User: The target is the DUF1269 domain-containing protein from Microbacterium.

Target sequence: MTQQELGDVEFVVIELQHDRLSPRVLEALLRQVEIGALRLLDFLIVRRVSADDYHLTEVDGDEFVLAGLELRTPGLVSEDDARHFLPELPVGTLAAVILVEPTWGERLSRDLSPRGDRVLATQPIPAVIANAVLDAVRRQG

Starting minibinder sequence: SSKFEREYEKLYEKLNEEQRRVFKKWIERTIKVARRKLREGGMSEDGFNAFKGAVLVGAAHIARKQGISEEDAERVAEALLEEVEEANR

Co-folded model of the target and the binder:
């Protein structure tokens, strides 16, 4: 009777204008949670200080507490995860690195199951592969 | 009693037990955050505006999640924010 606790997870990286999550960003994230599109698992705030240097800062989780959310798995975002995204950020940039679990498939499965329809699988396909297939199809037509 | 206490009590009397538990928990956590920020030297104008925005977003979220009137939850949150603002200066 063991179930995996997490489905597929992904990172959302949001450039911030200030050293905190603004109410607009918070509300947008909350809307996604409220409609069942995703769960919020963890986050870190990072700033790229120079070409070769960065500060990992946990801007306190007060914004999520105030929003009535608790992170499901705090601490799951590692320093290596945050570092992976830093070279893509301009120097001086502040960003939130947010770990989420998309839940649209779970929600779809729940909505279909009383009627006898079943979701058999979900499998994300990388954008580069999906677009290569699309291009190939269009050349054949 | 304070405006916050009166507005909170008015809403509390309208709520069922599940709504009361969730709303009370959120209020207590919000007060805890406010007290900590005040102990740490208070909030700048920008800091308070961010705090206020987050609390108002949270009030709406909790209200939608629990089926509580968003207007009533906002009224309670605004009363709380008035007290925090006064204590912040």
């Amino acid at each position: 009777m063991t179930q995996q606790e997490l489905g597929d997870v992904e990172f959302v990286v949001i450039e911030l204008q200030h050293d905190r999550l603004s109410p607009r960003v918070l509300e947008a994230l909350l809307r996604q949670v409220e409609i069942g599109a995703l769960r919020l698992l963890d986050f870190l705030i990072v700033r790229r200080v120079s070409a070769d240097d960065y500060h990992l800062t946990e801007v306190d989780g007060d914004e999520f507490v105030l929003a009535g959310l608790e992170l499901r798995t705090p601490g799951l975002v590692s320093e290596d995860d945050a570092r992976h995204f830093l070279p893509e950020l301009p120097v001086g940039t502040l960003a939130a690195v947010i770990l989420v679990e998309p839940t649209w498939g779970e929600r779809l499965s729940r909505d279909l199951s009383p009627r006898g329809d079943r979701v058999l699988a979900t499998q994300p396909i990388p954008a580069v592969i999906a677009n290569a297939v699309l291009d190939a199809v269009r050349r054949q037509g | 009693s304070s405006k916050f206490e009166r507005e909170y009590e008015k809403l509390y009397e309208k709520l069922n037990e599940e709504q009361r538990r969730v709303f009370k928990k959120w209020i207590e956590r919000t007060i805890k955050v406010a007290r900590r920020k005040l102990r740490e030297g208070g909030m700048s104008e920008d800091g308070f505006n961010a705090f206020k925005g987050a609390v108002l977003v949270g009030a709406a979220h909790i209200a939608r999640k629990q089926g509580i009137s968003e207007e009533d939850a906002e009224r309670v949150a605004e009363a709380l924010l008035e007290e925090v603002e006064e204590a912040n200066r």

Every structure and binding outcome here is a prediction, not a measurement.

What happens to affinity when T30I/H61I is introduced into the binder?

Advisor: Predicted affinity falls sharply. In the starting binder, Thr30 rests against target Leu66, while His61 lies on target Leu30 and hydrogen-bonds to target Glu34. Isoleucine cannot make that bond, but the variant has no reliable pose and neither swap can be blamed alone. The starting design remains the template, the best design so far, on which the next round builds.

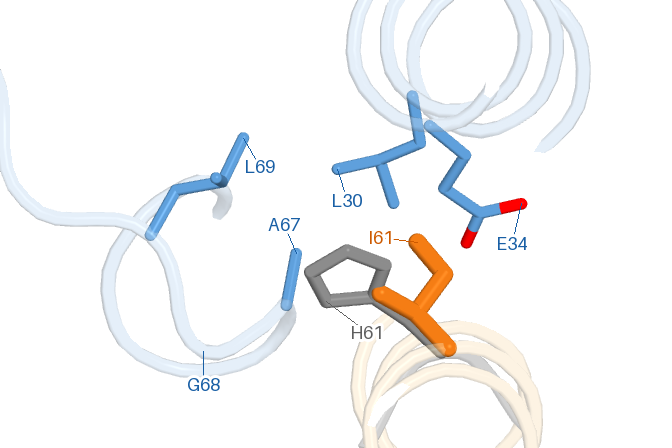
H61I overlaid on the earlier pose near target Leu30 and Glu34, with the old side chain gray, the new one orange and target residues blue. Each close-up shows one of several predicted models, with close polar atoms joined by dashes; the description keeps to bonds found in a majority of the models.

User: Up, down or flat: how does I62V/R64M affect binding?

Advisor: Far down, by prediction. Binder Ile62 only grazes target Gly68, whereas binder Arg64 forms a salt bridge with target Glu34. Losing that charge is a plausible cost, though the swaps come together and the variant cannot be placed with confidence. The template stays.

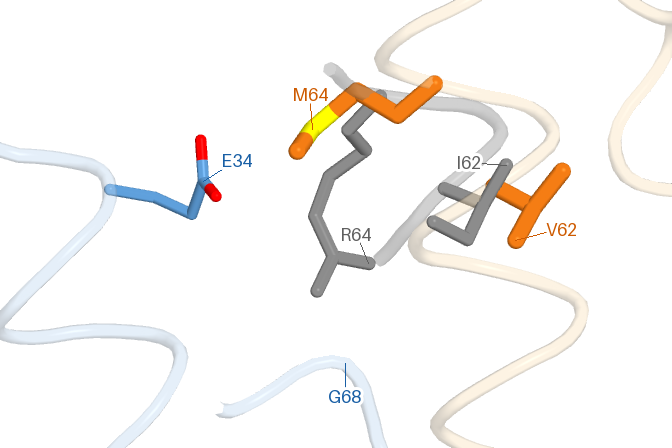
I62V/R64M beside target Glu34 and Gly68.

User: Does K25V bring stronger binding than the template's?

Advisor: No, modelled binding weakens, so the swap is dropped. Binder Lys25 just brushes target Glu70. Valine may forfeit some attraction to that acid, but such slight contact explains little, and the variant's pose is uncertain.

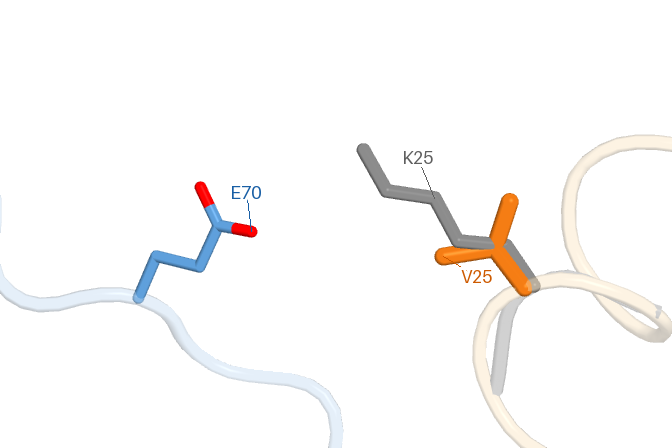
K25V overlaid on the earlier pose near target Glu70.

User: Compared with the template, does A54G improve binding?

Advisor: No, predicted binding declines steeply. Ala54, in the binder's third helix, sits against target Leu66. Glycine removes the methyl group and tends to loosen helices. Either could matter, with no dependable pose to tell them apart. The template is unchanged.

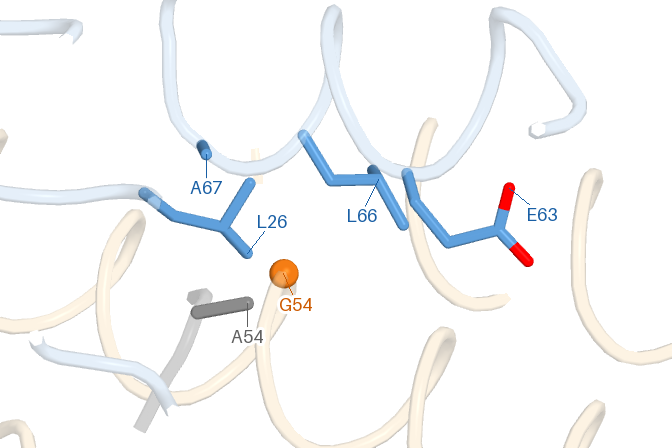
A54G among target Leu26, Glu63, Leu66 and Ala67.

User: Is binding lost with G53A?

Advisor: No, a large gain is predicted. Binder Gly53 hardly reaches target Pro23, while alanine nestles against both Pro23 and Leu21. The methyl probably fills a small nonpolar space and steadies the third helix.

The pose also shifts. Binder Arg29 gives up its salt bridge with target Glu70 and meets target Leu66, and binder Lys37 moves its salt bridge from target Asp62 to Glu63, so the benefit may extend beyond the methyl itself. G53A enters the template.

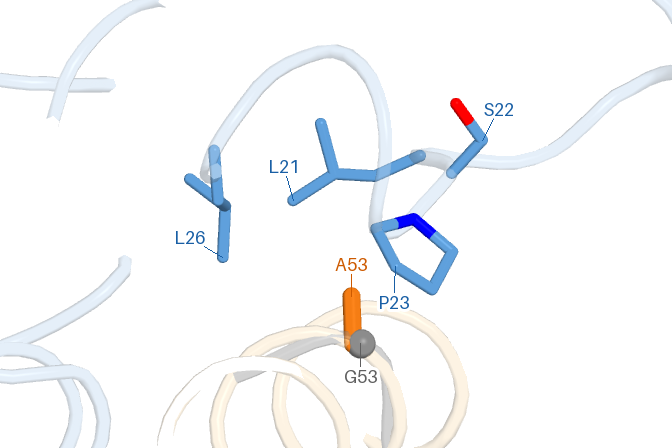
G53A near target Leu21 and Pro23, with the old binder overlaid on the new pose.

User: What happens to affinity with M43W/F51H?

Advisor: Computed affinity rises. Met43, in a binder loop, has no stable contact, whereas tryptophan hydrogen-bonds to target Glu63. Binder Phe51 leans on that same glutamate, and histidine keeps the contact while adding a hydrogen bond. Both new rings offer an NH group suited to a carboxylate, though this round cannot divide the credit. Binder Lys37 loses its salt bridge with target Asp60, and binder Asn49 leaves target Arg20. Both swaps are carried forward.

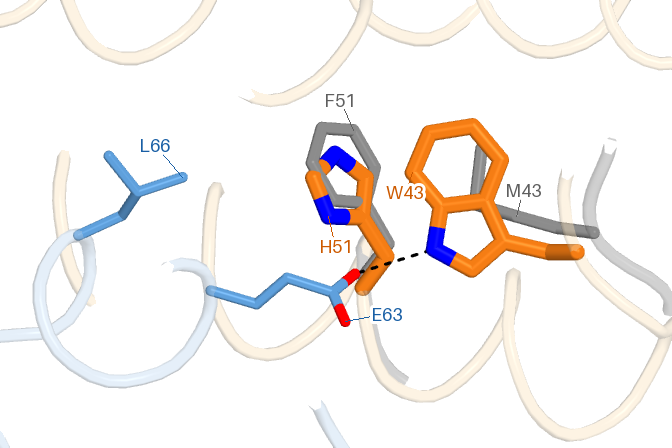
M43W/F51H beside target Glu63 and Leu66.

User: Does W26R/R36Y send binding up, down or leave it flat?

Advisor: Down, by a wide predicted margin. Binder Arg26 retains the hydrogen bond that Trp26 makes to the backbone of target Leu66, and also lies against that residue. Binder Tyr36, however, loses Arg36's salt bridges with target Asp60 and Asp62, and binder Thr30 comes away from Leu66. Although binder Lys37 regains target Asp60, the pair is rejected, and this round cannot say which swap is responsible.

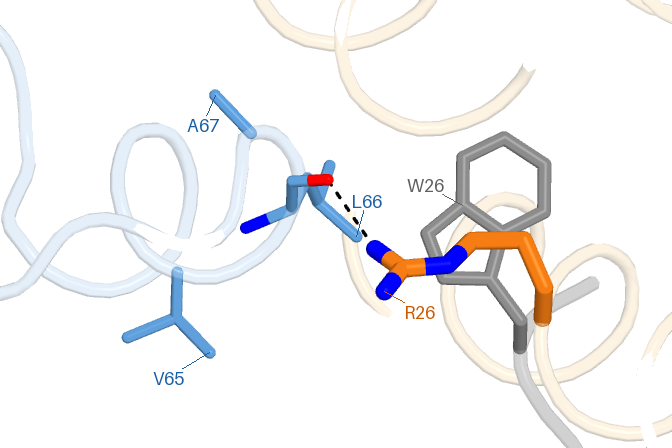
W26R beside target Val65, Leu66 and Ala67.

User: Does G58R strengthen binding?

Advisor: No, binding is expected to weaken greatly. Binder Gly58 skims target Leu66 and Ala67. Arginine presses against target Val65 and Leu66 and hydrogen-bonds to the Val65 backbone, but binder Trp26, Arg29 and Thr30 all lose their hold on Leu66. A long side chain here seems to pry the second helix away from the target. The template keeps glycine.

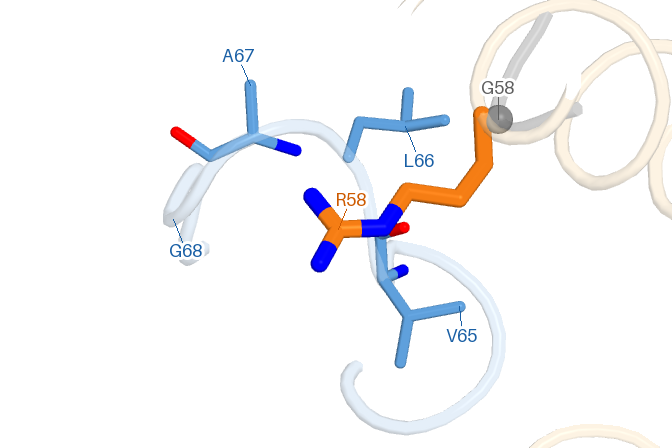
G58R beside target Val65, Leu66 and Ala67.

User: Does the W43R/L56F version improve on the template?

Advisor: No, modelled binding declines sharply. Binder Arg43 replaces tryptophan's hydrogen bond to target Glu63 with a salt bridge, and binder Phe56 contacts target Pro23 as leucine does. These contacts do not explain the drop. Neither swap is kept.

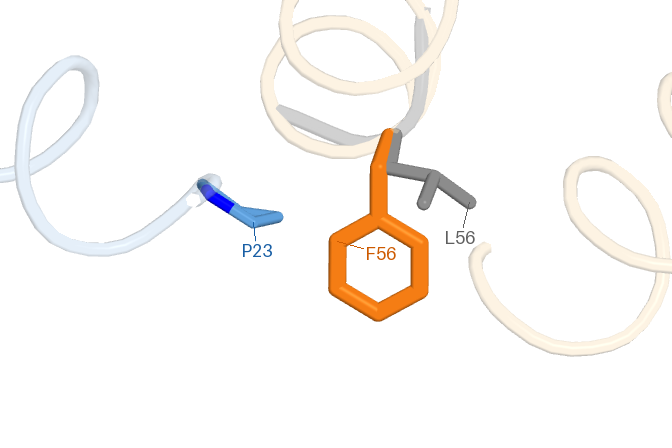
L56F beside target Pro23.

User: Is binding lost with D46W?

Advisor: No, it is predicted to be preserved. Binder Asp46 forms a salt bridge with target Arg47. Tryptophan instead spreads across target Asp19, Thr57, Val59 and Leu94 and hydrogen-bonds to the Asp19 backbone, while binder Ser44 bonds to target Glu58. Meanwhile, binder Ala53 parts from target Leu21, and binder Leu56 from target Pro23. The gains and losses may cancel, and Asp46 stays.

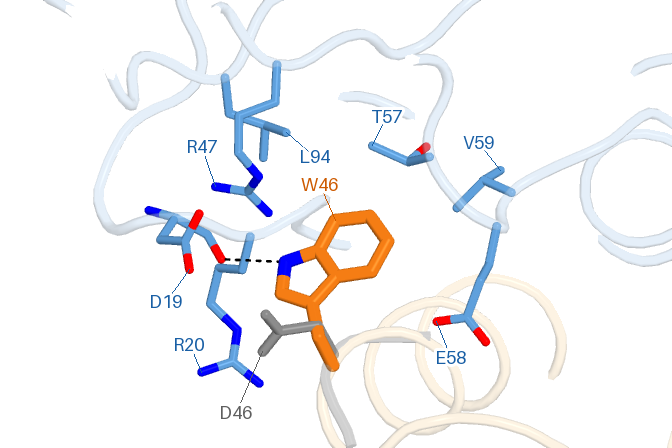
D46W near target Asp19, Arg47, Val59 and Leu94, with the old binder overlaid on the new pose.

User: What does A54N do to affinity?

Advisor: Predicted affinity rises. In the template's current pose, binder Ala54 makes only glancing contact with target Leu26, Glu63, Leu66 and Ala67. Asparagine reaches farther and fits against target Leu26, Glu63, Phe64 and Ala67. Together with the poor result for glycine, this suggests a hollow that rewards a little more volume. The swap joins the template, even though binder Glu40 now sits near the like charge of target Asp60.

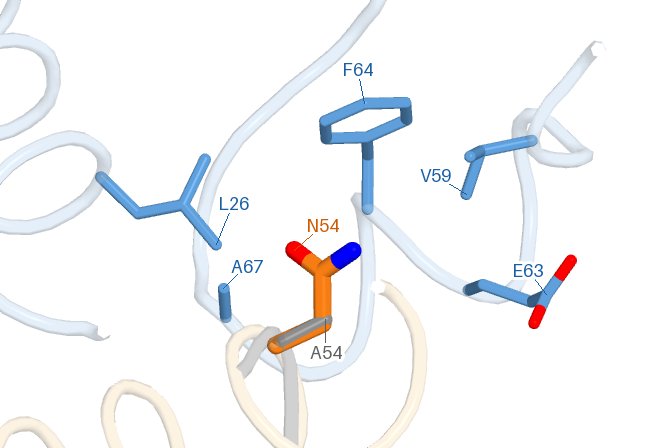
A54N among target Leu26, Glu63, Phe64 and Ala67.

User: Up, down or flat for R36N?

Advisor: Flat, in the prediction. Binder Arg36 pairs with target Asp60 and Asp62, while the shorter, neutral asparagine finds no lasting partner. Binder Val33 also leaves target Asp62, and binder Arg29 gains target Val65. The salt bridges appear dispensable, perhaps because water competes well for those charges. That casts suspicion on W26R in the earlier pair, without isolating it. The template stays.

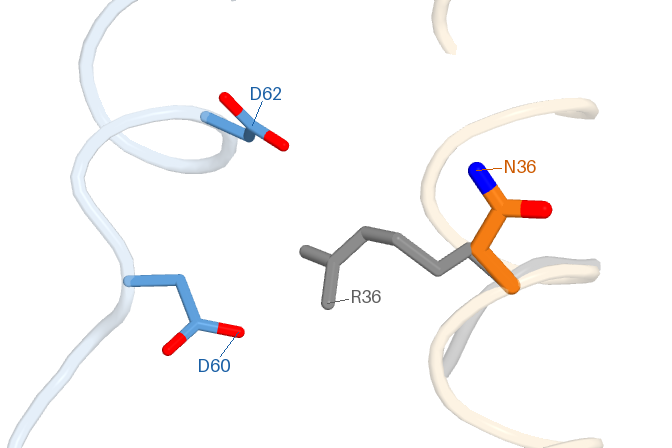
R36N beside target Asp60 and Asp62.

User: Does K65N give stronger binding?

Advisor: No, computed binding about matches the template's. Neither lysine nor asparagine at binder position 65 keeps in contact with the target, which fits the lack of effect. The swap is not adopted.

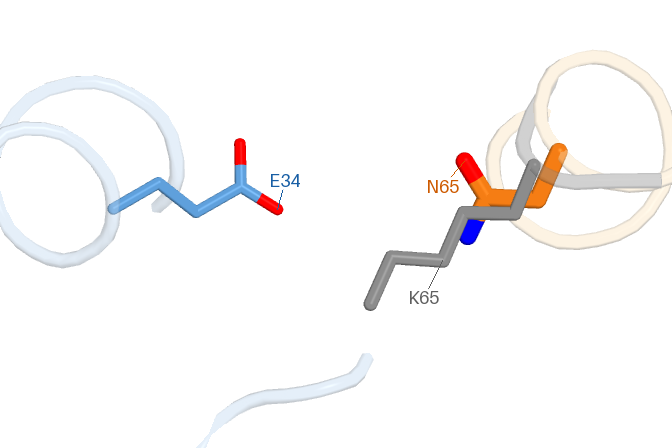
K65N shown with target Glu34.

User: Is binding any better with L56V than with the template?

Advisor: No, predicted binding is on a par. Both leucine and valine at binder position 56 rest on target Pro23, so a smaller aliphatic side chain seems sufficient to meet the proline ring. Leu56 remains.

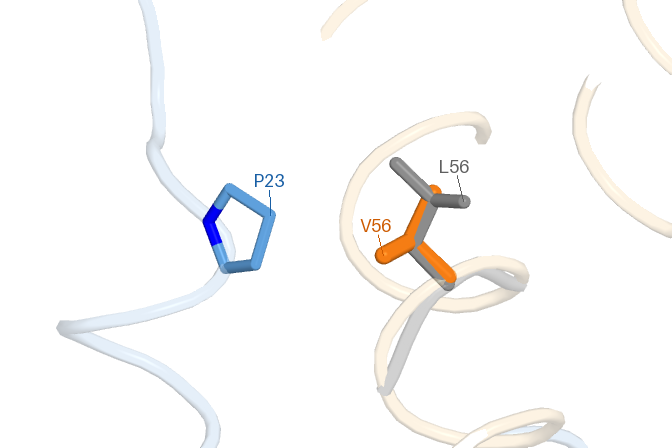
L56V beside target Pro23.

User: Does V57R cost any binding?

Advisor: Yes, a large decline is predicted. Binder Val57 tucks against target Pro23, Leu26 and Ala67, a nonpolar patch that suits a compact hydrophobic group. Arginine probably brings too much length and a charge that is costly to bury, though no trustworthy pose shows this. The template keeps valine.

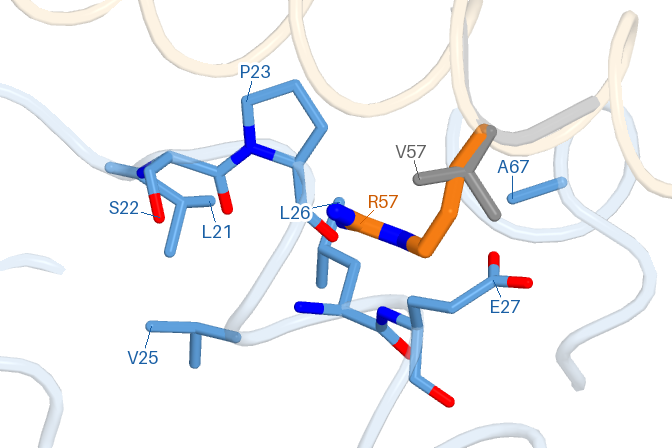
V57R overlaid on the earlier pose near target Pro23, Leu26 and Ala67.

User: What happens to affinity when H51F/H61R is introduced?

Advisor: Modelled affinity holds steady. Phenylalanine at binder position 51 still lies against target Glu63 but lacks histidine's hydrogen bond. At binder position 61, arginine turns the hydrogen bond with target Glu34 into a salt bridge and contacts target Gly68 in place of Leu30. Binder Ala50 also meets target Val59. The swaps could each be neutral or could offset each other, and neither is kept.

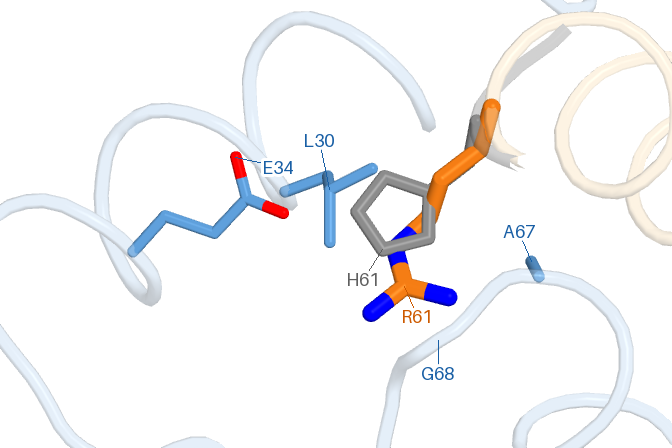
H61R, from the H51F/H61R pair, near target Leu30, Glu34 and Gly68.

User: And H61R alone: up, down or flat?

Advisor: Flat, as computed. Binder Arg61 keeps histidine's contact with target Leu30, adds target Gly68 and forms a salt bridge with target Glu34. Either side chain seems an adequate partner for that acid. Since the result is similar with Phe51 or His51 in the binder, the His51 hydrogen bond appears to add little in this setting. The template is unchanged.

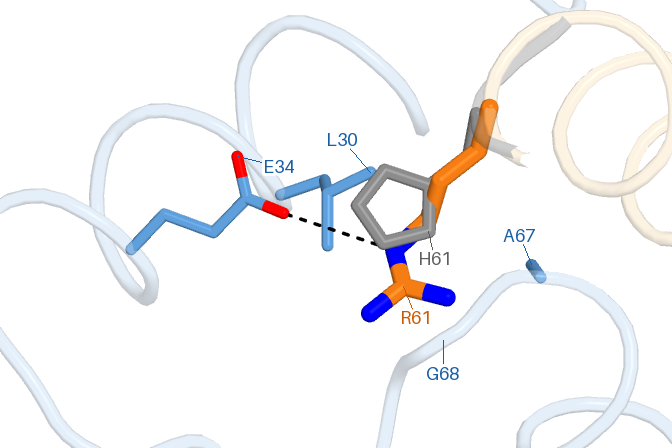
H61R near target Leu30, Glu34 and Gly68.

User: Does G58W bind more strongly than the template?

Advisor: No, predicted binding is far weaker. Binder Gly58 passes close to target Leu66 and Ala67, and with tryptophan there the complex has no convincing pose. Arginine and tryptophan differ in chemistry but share bulk, so lack of room is the likely problem. Glycine stays.

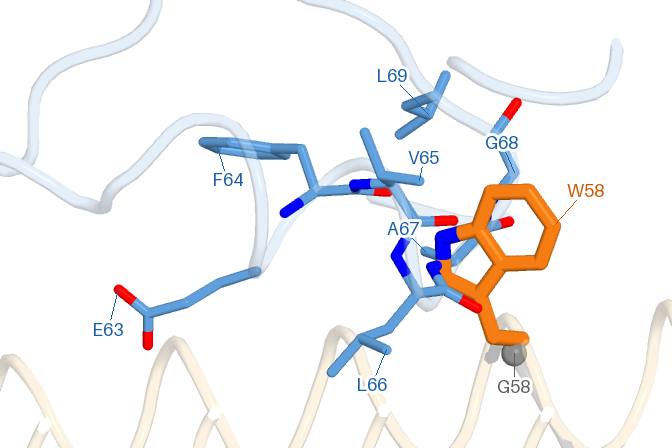
G58W overlaid on the earlier pose near target Val65, Leu66 and Ala67.

User: Is binding lost with R36K?

Advisor: No, it is expected to be preserved. Binder Lys36 only brushes target Asp62, giving up arginine's salt bridges with Asp60 and Asp62, while binder Trp43 settles against target Glu63. As with asparagine, losing those bridges seems to cost little. The template retains Arg36.

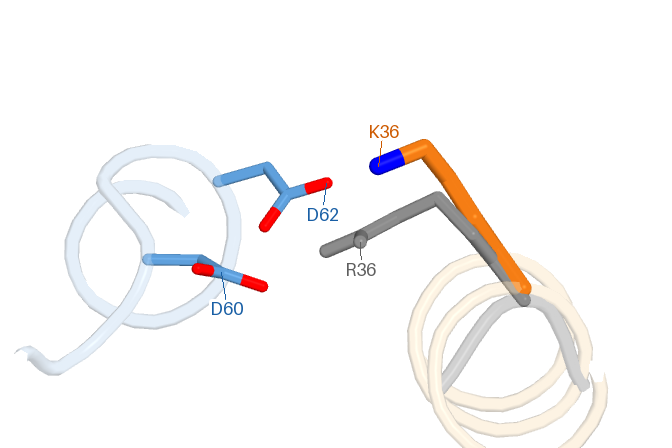
R36K beside target Asp60 and Asp62.

User: Which design comes out best overall?

Advisor: The template carrying M43W/F51H/G53A/A54N. It is predicted to bind far better than the starting design, and its interface is modelled with confidence.

Its sequence is: SSKFEREYEKLYEKLNEEQRRVFKKWIERTIKVARRKLREGGWSEDGFNAHKANVLVGAAHIARKQGISEEDAERVAEALLEEVEEANR

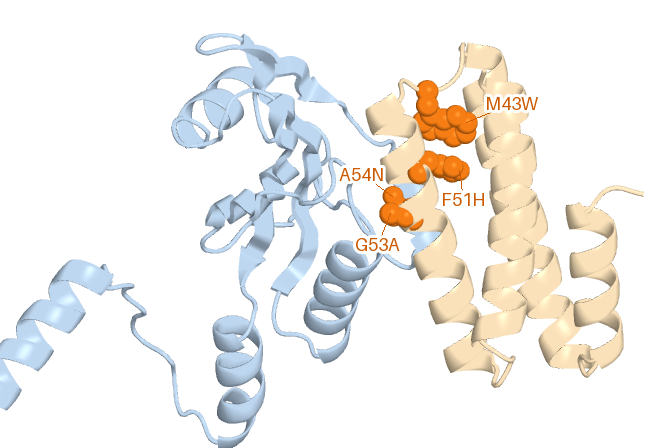
The whole final complex, with the target pale blue, the binder pale orange and the M43W/F51H/G53A/A54N side chains as orange spheres.

User: What does this target want from a binder?

Advisor: The predictions favor a close fit between the binder's third helix and the nonpolar surface formed by target Leu21, Pro23, Leu26, Phe64 and Ala67. Small increases in size help: alanine beats glycine at binder position 53, and asparagine beats alanine at 54. Binder position 57 suits a compact hydrophobic residue such as valine, 56 accepts leucine or valine, and 58 does best as glycine among the residues tried. That appears to leave room for the second helix, where binder Arg29, Thr30 and Val33 surround target Leu66 and binder Trp26 hydrogen-bonds to its backbone.

Around this core, the favored designs offer partners to the target's acids. Binder Trp43 and His51 hydrogen-bond to target Glu63 and help as a pair, although phenylalanine also serves at 51. Histidine or arginine at binder position 61 engages target Glu34, and binder Arg64 pairs with target Glu27 in the final pose. Not every contact matters, however: the salt bridges of binder Arg36 can go with little predicted effect, and the broader contact of tryptophan at binder position 46 brings no net gain.

The predictions argue against bulk at binder position 58, arginine at 57, glycine at 53 or 54, and valine at 25. They also disfavor T30I/H61I, I62V/R64M, W26R/R36Y and W43R/L56F as pairs. Above all, they favor filling small gaps while preserving the binder's hold on target Leu66.